Nanobody variants against a Bradyrhizobium KTSC domain-containing protein

Target sequence: MRSSSVSAVGYDDQAKVLAVQFVNGSEYHYLAVPKPLFEGLKAAPSVGTYLNAYIKDAGYQFRRVR

Starting nanobody (VHH): EVQLVESGGGLVQPGGSLRLSCAASRFNIRNYEMYWVRQAPGKGLEWVSEISRDGNYTKYPDSVKGRFTISRDNAKNTLYLQMNSLRPEDTAVYYCAAQQQRRRGFFIIPLGTYRGQGTLVTVSS

Structure prediction before any mutation:
Amino acid sequence: MRSSSVSAVGYDDQAKVLAVQFVNGSEYHYLAVPKPLFEGLKAAPSVGTYLNAYIKDAGYQFRRVR
Amino acid sequence: EVQLVESGGGLVQPGGSLRLSCAASRFNIRNYEMYWVRQAPGKGLEWVSEISRDGNYTKYPDSVKGRFTISRDNAKNTLYLQMNSLRPEDTAVYYCAAQQQRRRGFFIIPLGTYRGQGTLVTVSS
């Protein structure tokens, strides 16, 4: 079962990069993420569920940076 | 118990208009950024509009910009969405949402979100 463990989110509109920090201290950057997806993530009842469904499962490239 | 209750949905022909309302109880929307989001059948949750606490800043995605207008009446504890020039692709369940968050520089810490049960908008001939 997937865990909703997101502690913080940030978005760089110039670079179209979504940054996600998790409660375990890790941080991932998702690339080429349109701003409306970030706005949807902020408005979602569960940030973790939204991230999994609309960003992770959508196949955006990502990098672990921490 | 905190509640957000959406109303004003219905069946409308393409090109028509609807005004959605979202009445809040047991909390004061003036302290929250407010959102409209929608979910079409079989699709994901799509952000539709955002309005700041004081109403001075509104935002829209390109898909609805120029056609939809978000507004709030903090004295009536109510959020609105005026939808004009409706298209079949606007068919969805529409939800209002209230978000509390804390900014820490570049990052936003989500503190909680309330969301209503939704109101169905169907745009069809």

The site on this KTSC domain-containing protein had two parts: a strand surface comprising S7 to D12, A19, Q21 and E27, and a mostly helical region running from K35 to Y54. In the starting binder, CDR3 laid F106 and F107 across the strands and paired the backbone of I108 with target V9. Binder Y35, L45 and W47 met the helices, while binder T113 and R115 rested on the target's loop residue P45.

Numbering is sequential along each chain, and every substitution is in the binder. Structures and outcomes alike were computed rather than measured, with each substitution's effect judged from the predicted interface.

Trial 1 made T113S in CDR3, which outperformed the start in silico by a wide margin and became the working design. Threonine had leaned against target P45, whereas serine hydrogen-bonded to its backbone. Binder Y35 also reached target K42, and binder Q99 moved its hydrogen bond from the backbone of target K42 to that of A43. Dropping the methyl group may have let the hydroxyl settle closer to the loop.

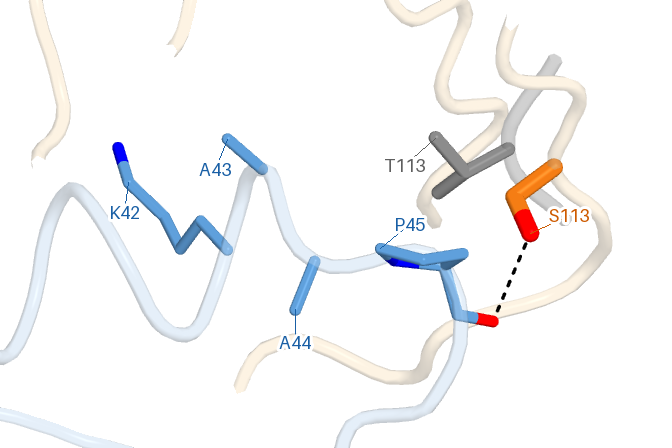
T113S is shown with the old side chain in gray, the new one in orange, and target K42, A43, A44 and P45 in blue. Each close-up shows one of several predicted models, with close polar atoms joined by dashes; the discussion ignores those that don't recur across predictions.

Trial 2, Y35A in CDR1, was expected to hurt badly. The tyrosine had covered target K42 and A43, and with alanine the binder could not be placed reliably. A methyl group probably could not fill the space the ring had occupied against the helix.

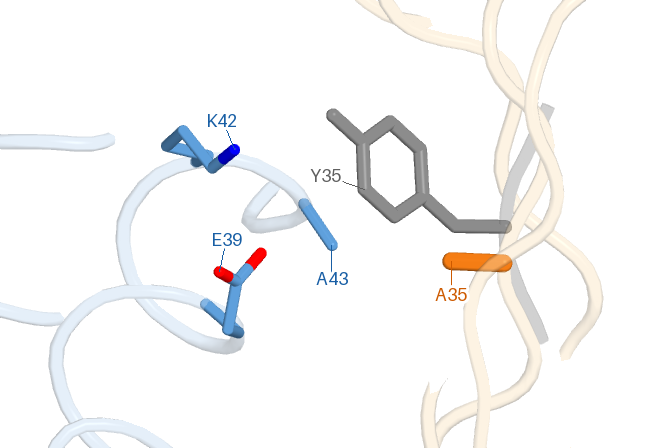
Y35A is shown with target E39, K42 and A43.

Trial 3 combined Q101E and F107Y in CDR3 and underperformed heavily in silico. Q101 had hydrogen-bonded to the backbone of target K42, and F107 had lain over target A8, V9, G10, A19 and Q21. No dependable complex emerged. Glutamate cannot donate a hydrogen bond as glutamine does, and tyrosine adds a hydroxyl to accommodate, so either could have been responsible.

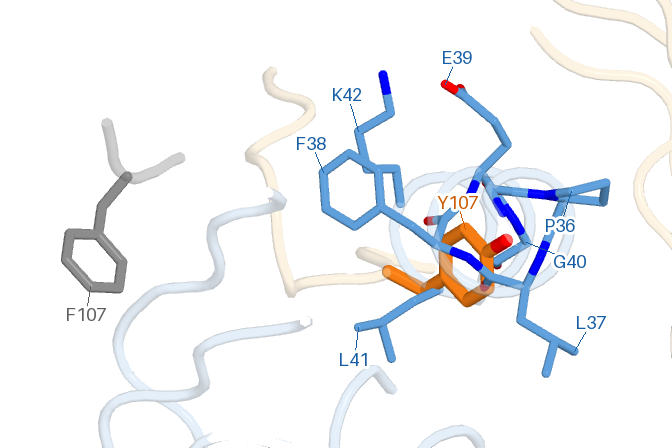
F107Y is overlaid on the earlier design's pose, with target K35 through K42.

In trial 4, Y35E with I109T was expected to hurt greatly, and it left the binding mode uncertain. Glutamate replaced the ring on target K42 and A43 with a charge that target E39 might repel. I109 in CDR3 had only grazed target S7 and A8, although its share of the loss could not be separated.

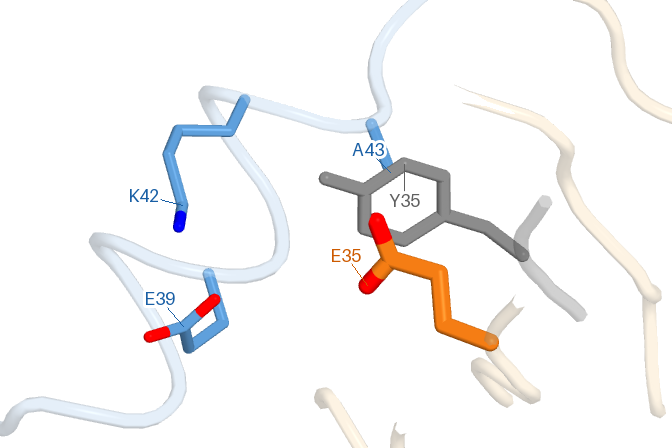
Y35E appears beside target E39, K42 and A43.

Trial 5 paired F106N with P110Y in CDR3 and fell far short of the working design in silico. F106 had covered target G10, Y11, D12 and A19, while P110 had touched target V47. The variant had no trustworthy placement. Asparagine offers the strands little nonpolar surface, and a rigid tyrosine ring may have fitted poorly where proline had been.

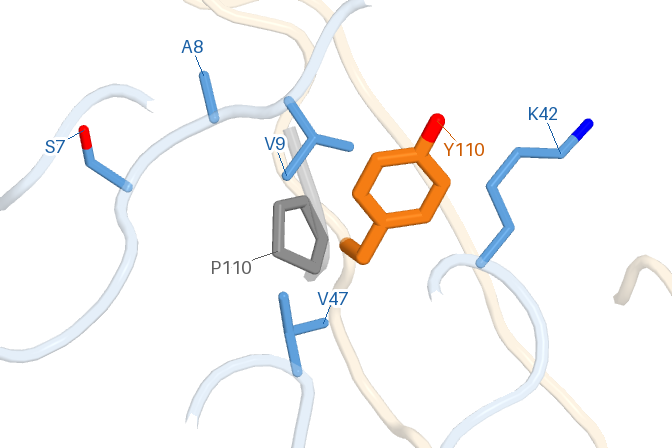
P110Y is overlaid on the earlier design's pose, near target S7, V9, K42 and V47.

Trial 6 introduced Y35F and I108V, which together underperformed markedly in silico. Phenylalanine stayed on target A43 but no longer reached K42, and valine preserved the backbone pairing with target V9. These small contact changes did not readily explain so large a drop. The tyrosine hydroxyl, the extra carbon of isoleucine, or both may have mattered.

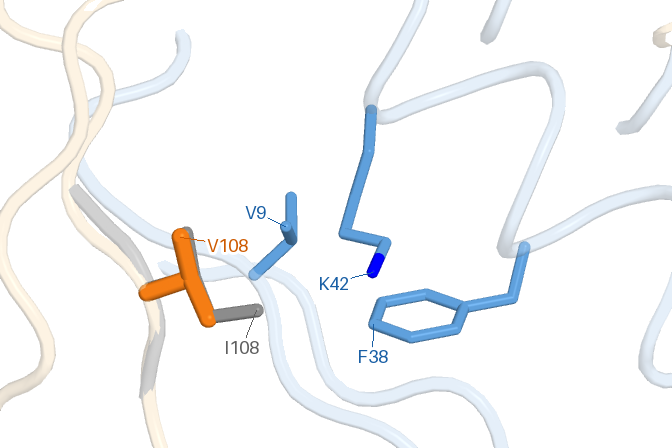
I108V is shown with target V9, F38 and K42.

Q99W and F107S, both in CDR3, made up trial 7 and were expected to hurt severely. Q99 had hydrogen-bonded to the backbone of target A43 and A44. Tryptophan may have crowded that spot, while serine removed the ring that F107 had spread over the strands. The prediction settled on no clear arrangement.

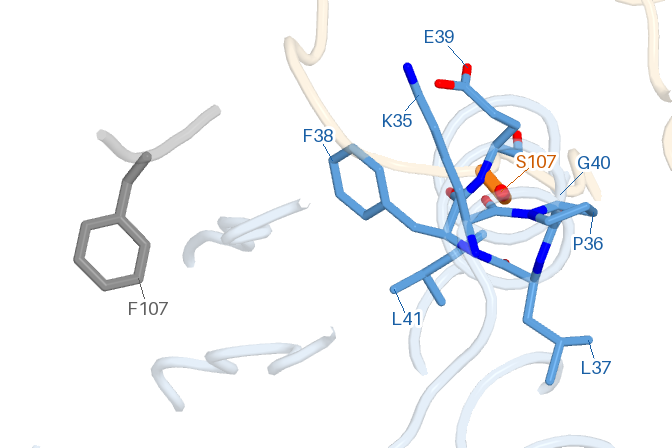
F107S is overlaid on the earlier design's pose, with target K35 through L41.

Trial 8 changed the same positions with Q99N and F107E and underperformed by a large margin in silico, leaving the complex unresolved. Asparagine shortened the amide's reach toward the target backbone. Glutamate would presumably be costly to bury against small, uncharged target residues such as A8, G10 and A19.

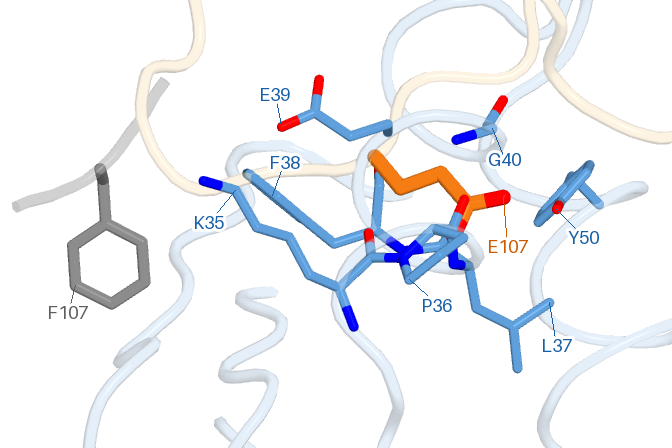
F107E is overlaid on the earlier design's pose, with target K35 through G40 and Y50.

Trial 9 joined K59Q in CDR2 to F106Y, a pair expected to hurt substantially. K59 had formed a salt bridge with target E39, though it also lay near the like charge of target K42. Glutamine gave up that charge, and tyrosine added a hydroxyl to the ring lying on target G10 to D12. With no reliable geometry, neither change could be singled out.

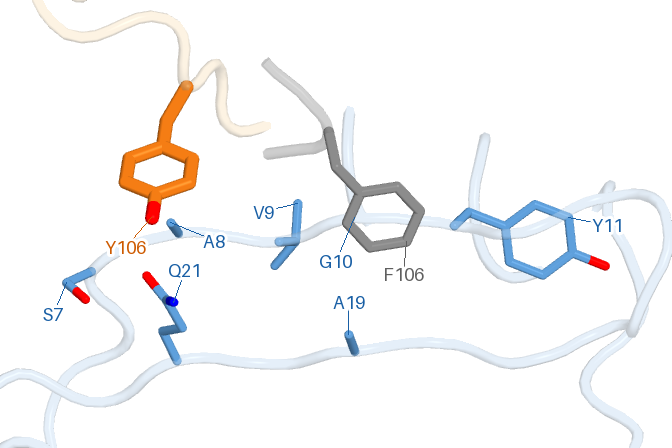
F106Y is overlaid on the earlier design's pose, near target S7 through Y11, A19 and Q21.

Trial 10 made R102I and P110M in CDR3, outperformed the working design in silico, and was carried forward. Position 102 had no consistent target contact before or after. At 110, the proline's contact with target V47 gave way to methionine lying against target S7, V9 and K42, with a new backbone hydrogen bond to S7. Unlike proline, methionine has a backbone NH, which plausibly extended the strand pairing made by binder I108, though a contribution from R102I could not be excluded. Elsewhere, binder V37 reached target A43 and binder W47 left target P36.

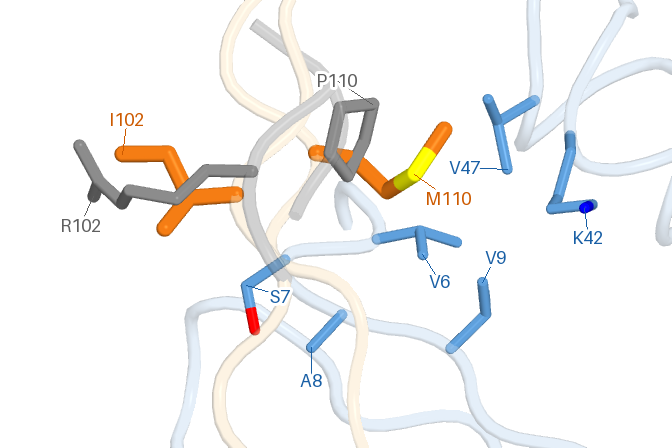
P110M and R102I are shown with target V6 through V9, K42 and V47.

Trial 11, E50H in CDR2 with Q99V, was expected to help, and both substitutions entered the working design. E50 had formed a salt bridge with target K42 but sat close to the negative target E39, which histidine merely brushed. Valine gave up the hydrogen bonds of Q99 and only skimmed target K42 and A43. Binder W47 regained target P36, while binder Y35 and Q101 lost their contacts with target K42, and binder V37 left target A43. Since contacts were mostly lost, relief of charge repulsion was a possible explanation, but an unconfirmed one.

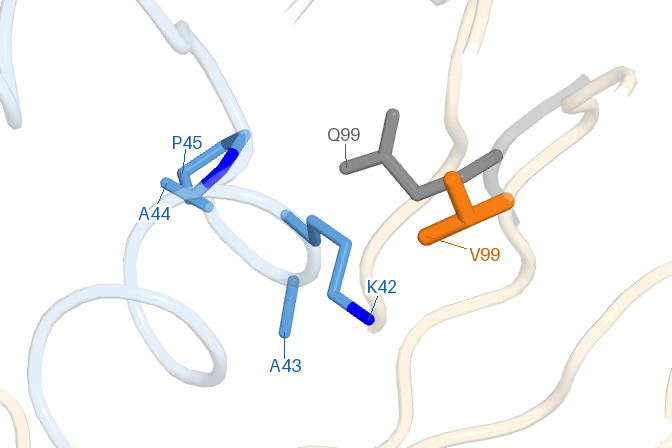
Q99V appears beside target K42, A43, A44 and P45.

In trial 12, F107H with M110H underperformed sharply in silico and gave no credible placement. F107 had covered target A8, V9, A19 and Q21, and the M110 side chain had rested on target V9 and K42. Histidine could still offer a backbone NH at 110, so the more polar side chains were the likelier problem.

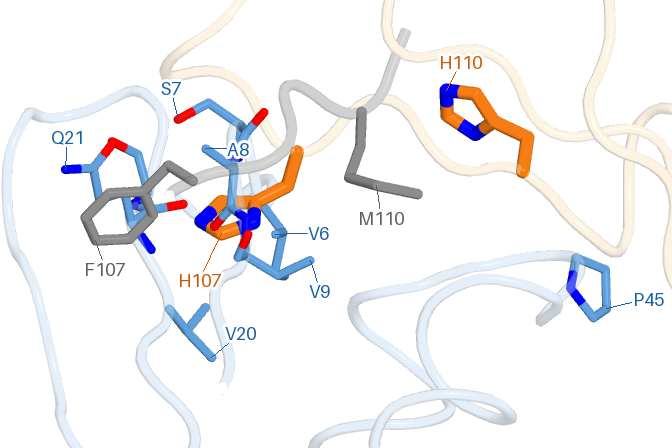
F107H and M110H are overlaid on the earlier design's pose, with target V6 through V9 and V20 through F22.

Trial 13 combined Y35N and F107Y and was expected to hurt considerably. Asparagine still touched target A43. Tyrosine gained a hydrogen bond to target E27 but lost target V9 and A19, suggesting a ring drawn away from the nonpolar patch. Other contacts shifted too: binder W47 exchanged target P36 for A43, and target K42 met binder Q101 and I108 in place of M110. The added hydrogen bonds evidently did not make up for what was lost.

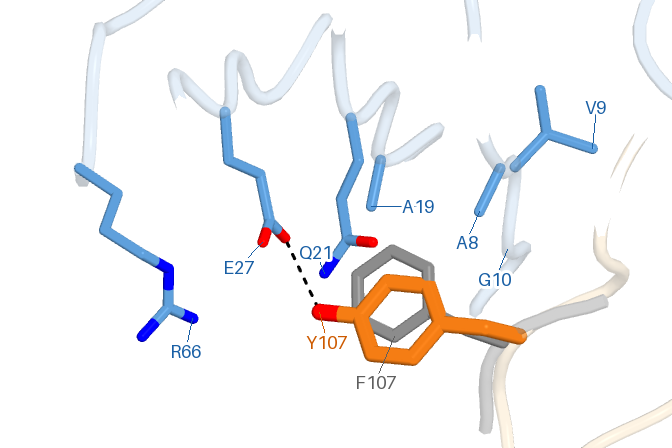
F107Y is shown with target A8, V9, A19, Q21 and E27.

F106M and F107I, in trial 14, greatly underperformed the working design in silico. Both rings had lain on the target strands, and without them the binder's position was poorly defined. The replacements were still hydrophobic, which suggested that flat aromatic shape mattered at one position or both.

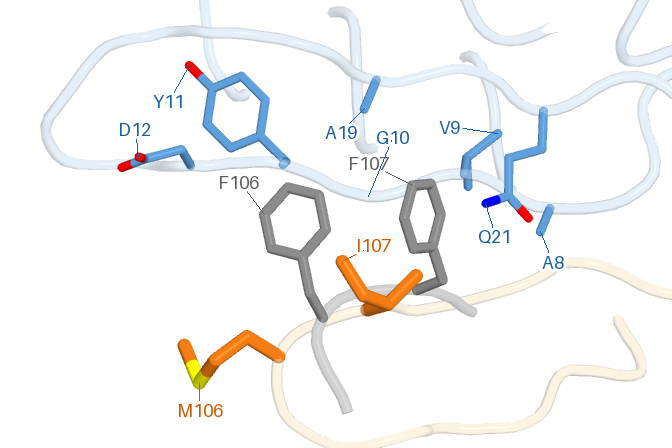
F106M and F107I are overlaid on the earlier design's pose, near target A8 through D12, A19 and Q21.

Trial 15 made F107R alone, which was expected to hurt a great deal. Arginine formed a salt bridge with target E27, but it approached the like charge of target R66 and abandoned the ring's contacts with target A8, V9, A19 and Q21. An ion pair appeared to be a poor trade for that packing.

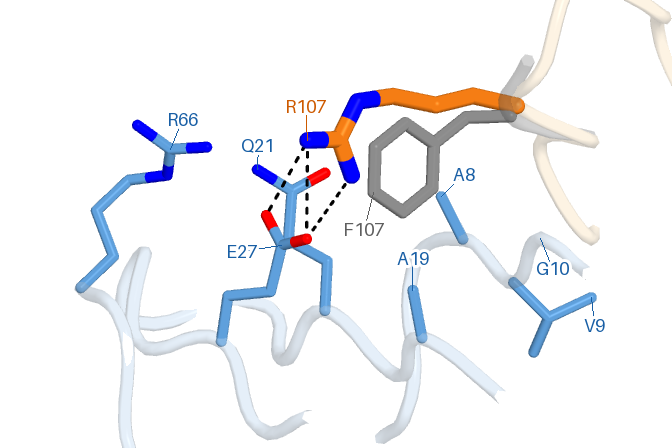
F107R is shown with target A8, V9, A19, Q21, E27 and R66.

Trial 16 paired F106M with I109Q and underperformed strongly in silico. Methionine only grazed target V9, G10 and Y11, where the ring had sat firmly on G10, Y11, D12 and A19. Position 109 stayed in marginal contact with target S7 and A8. The contacts pointed toward F106M, although losing an isoleucine, which favors strand conformations, could also have mattered.

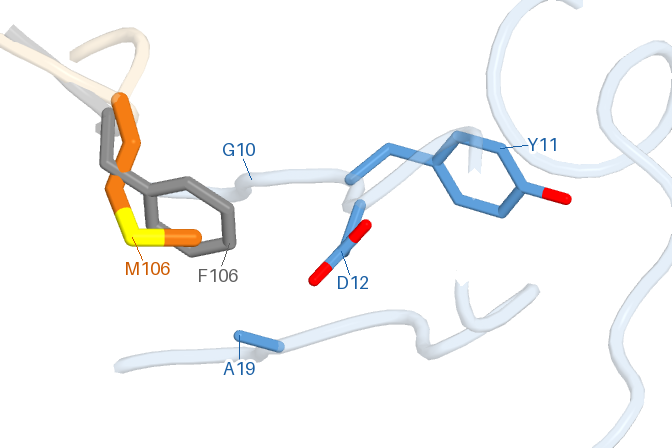
F106M appears beside target G10, Y11, D12 and A19.

In trial 17, Y35M alone was expected to hurt badly. Tyrosine had rested on target A43, and methionine yielded no well-defined complex. A flexible nonpolar chain apparently could not stand in for the ring and its hydroxyl.

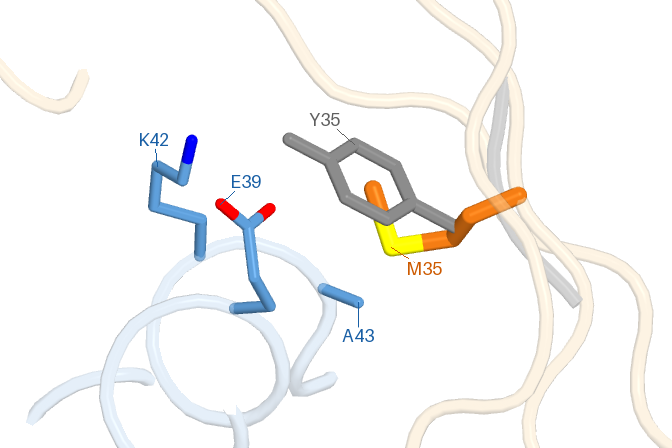
Y35M is overlaid on the earlier design's pose, with target E39, K42 and A43.

The best design overall came from trial 11. It carried E50H, Q99V, R102I, P110M and T113S, had a confidently predicted interface, and far outperformed the start in silico.

Final sequence: EVQLVESGGGLVQPGGSLRLSCAASRFNIRNYEMYWVRQAPGKGLEWVSHISRDGNYTKYPDSVKGRFTISRDNAKNTLYLQMNSLRPEDTAVYYCAAVQQIRRGFFIIMLGSYRGQGTLVTVSS

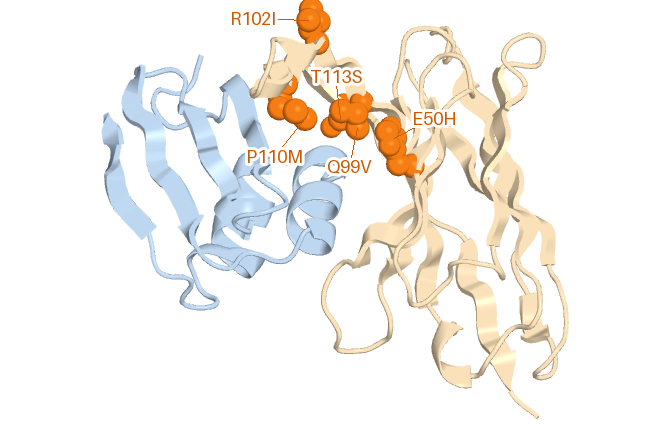
The whole final complex is shown with the target in pale blue, the binder in pale orange, and the side chains that differ from the start as orange spheres.

On the target's strands, the predictions favored phenylalanine at binder positions 106 and 107, together with backbone pairing from binder I108 to target V9 and from binder M110 to target S7. Every variant that replaced either phenylalanine fared far worse, even with tyrosine, although only F107R was tested alone. At 110, the favored design had a flexible nonpolar side chain and a free backbone NH.

On the helical side, the predictions favored tyrosine at binder position 35 against target A43, and a small serine at binder position 113 beside target P45, both supported by single substitutions. Histidine at 50 and valine at 99 were favored as a pair. The framework also carried part of the modelled interface but was never varied: L45 on target Y50 and Y54, W47 on target P36 and E39, and R115 on target P45. The predictions argued against replacing binder Y35, against polar or charged residues on the strand patch, and against giving up aromatic packing there to reach target E27.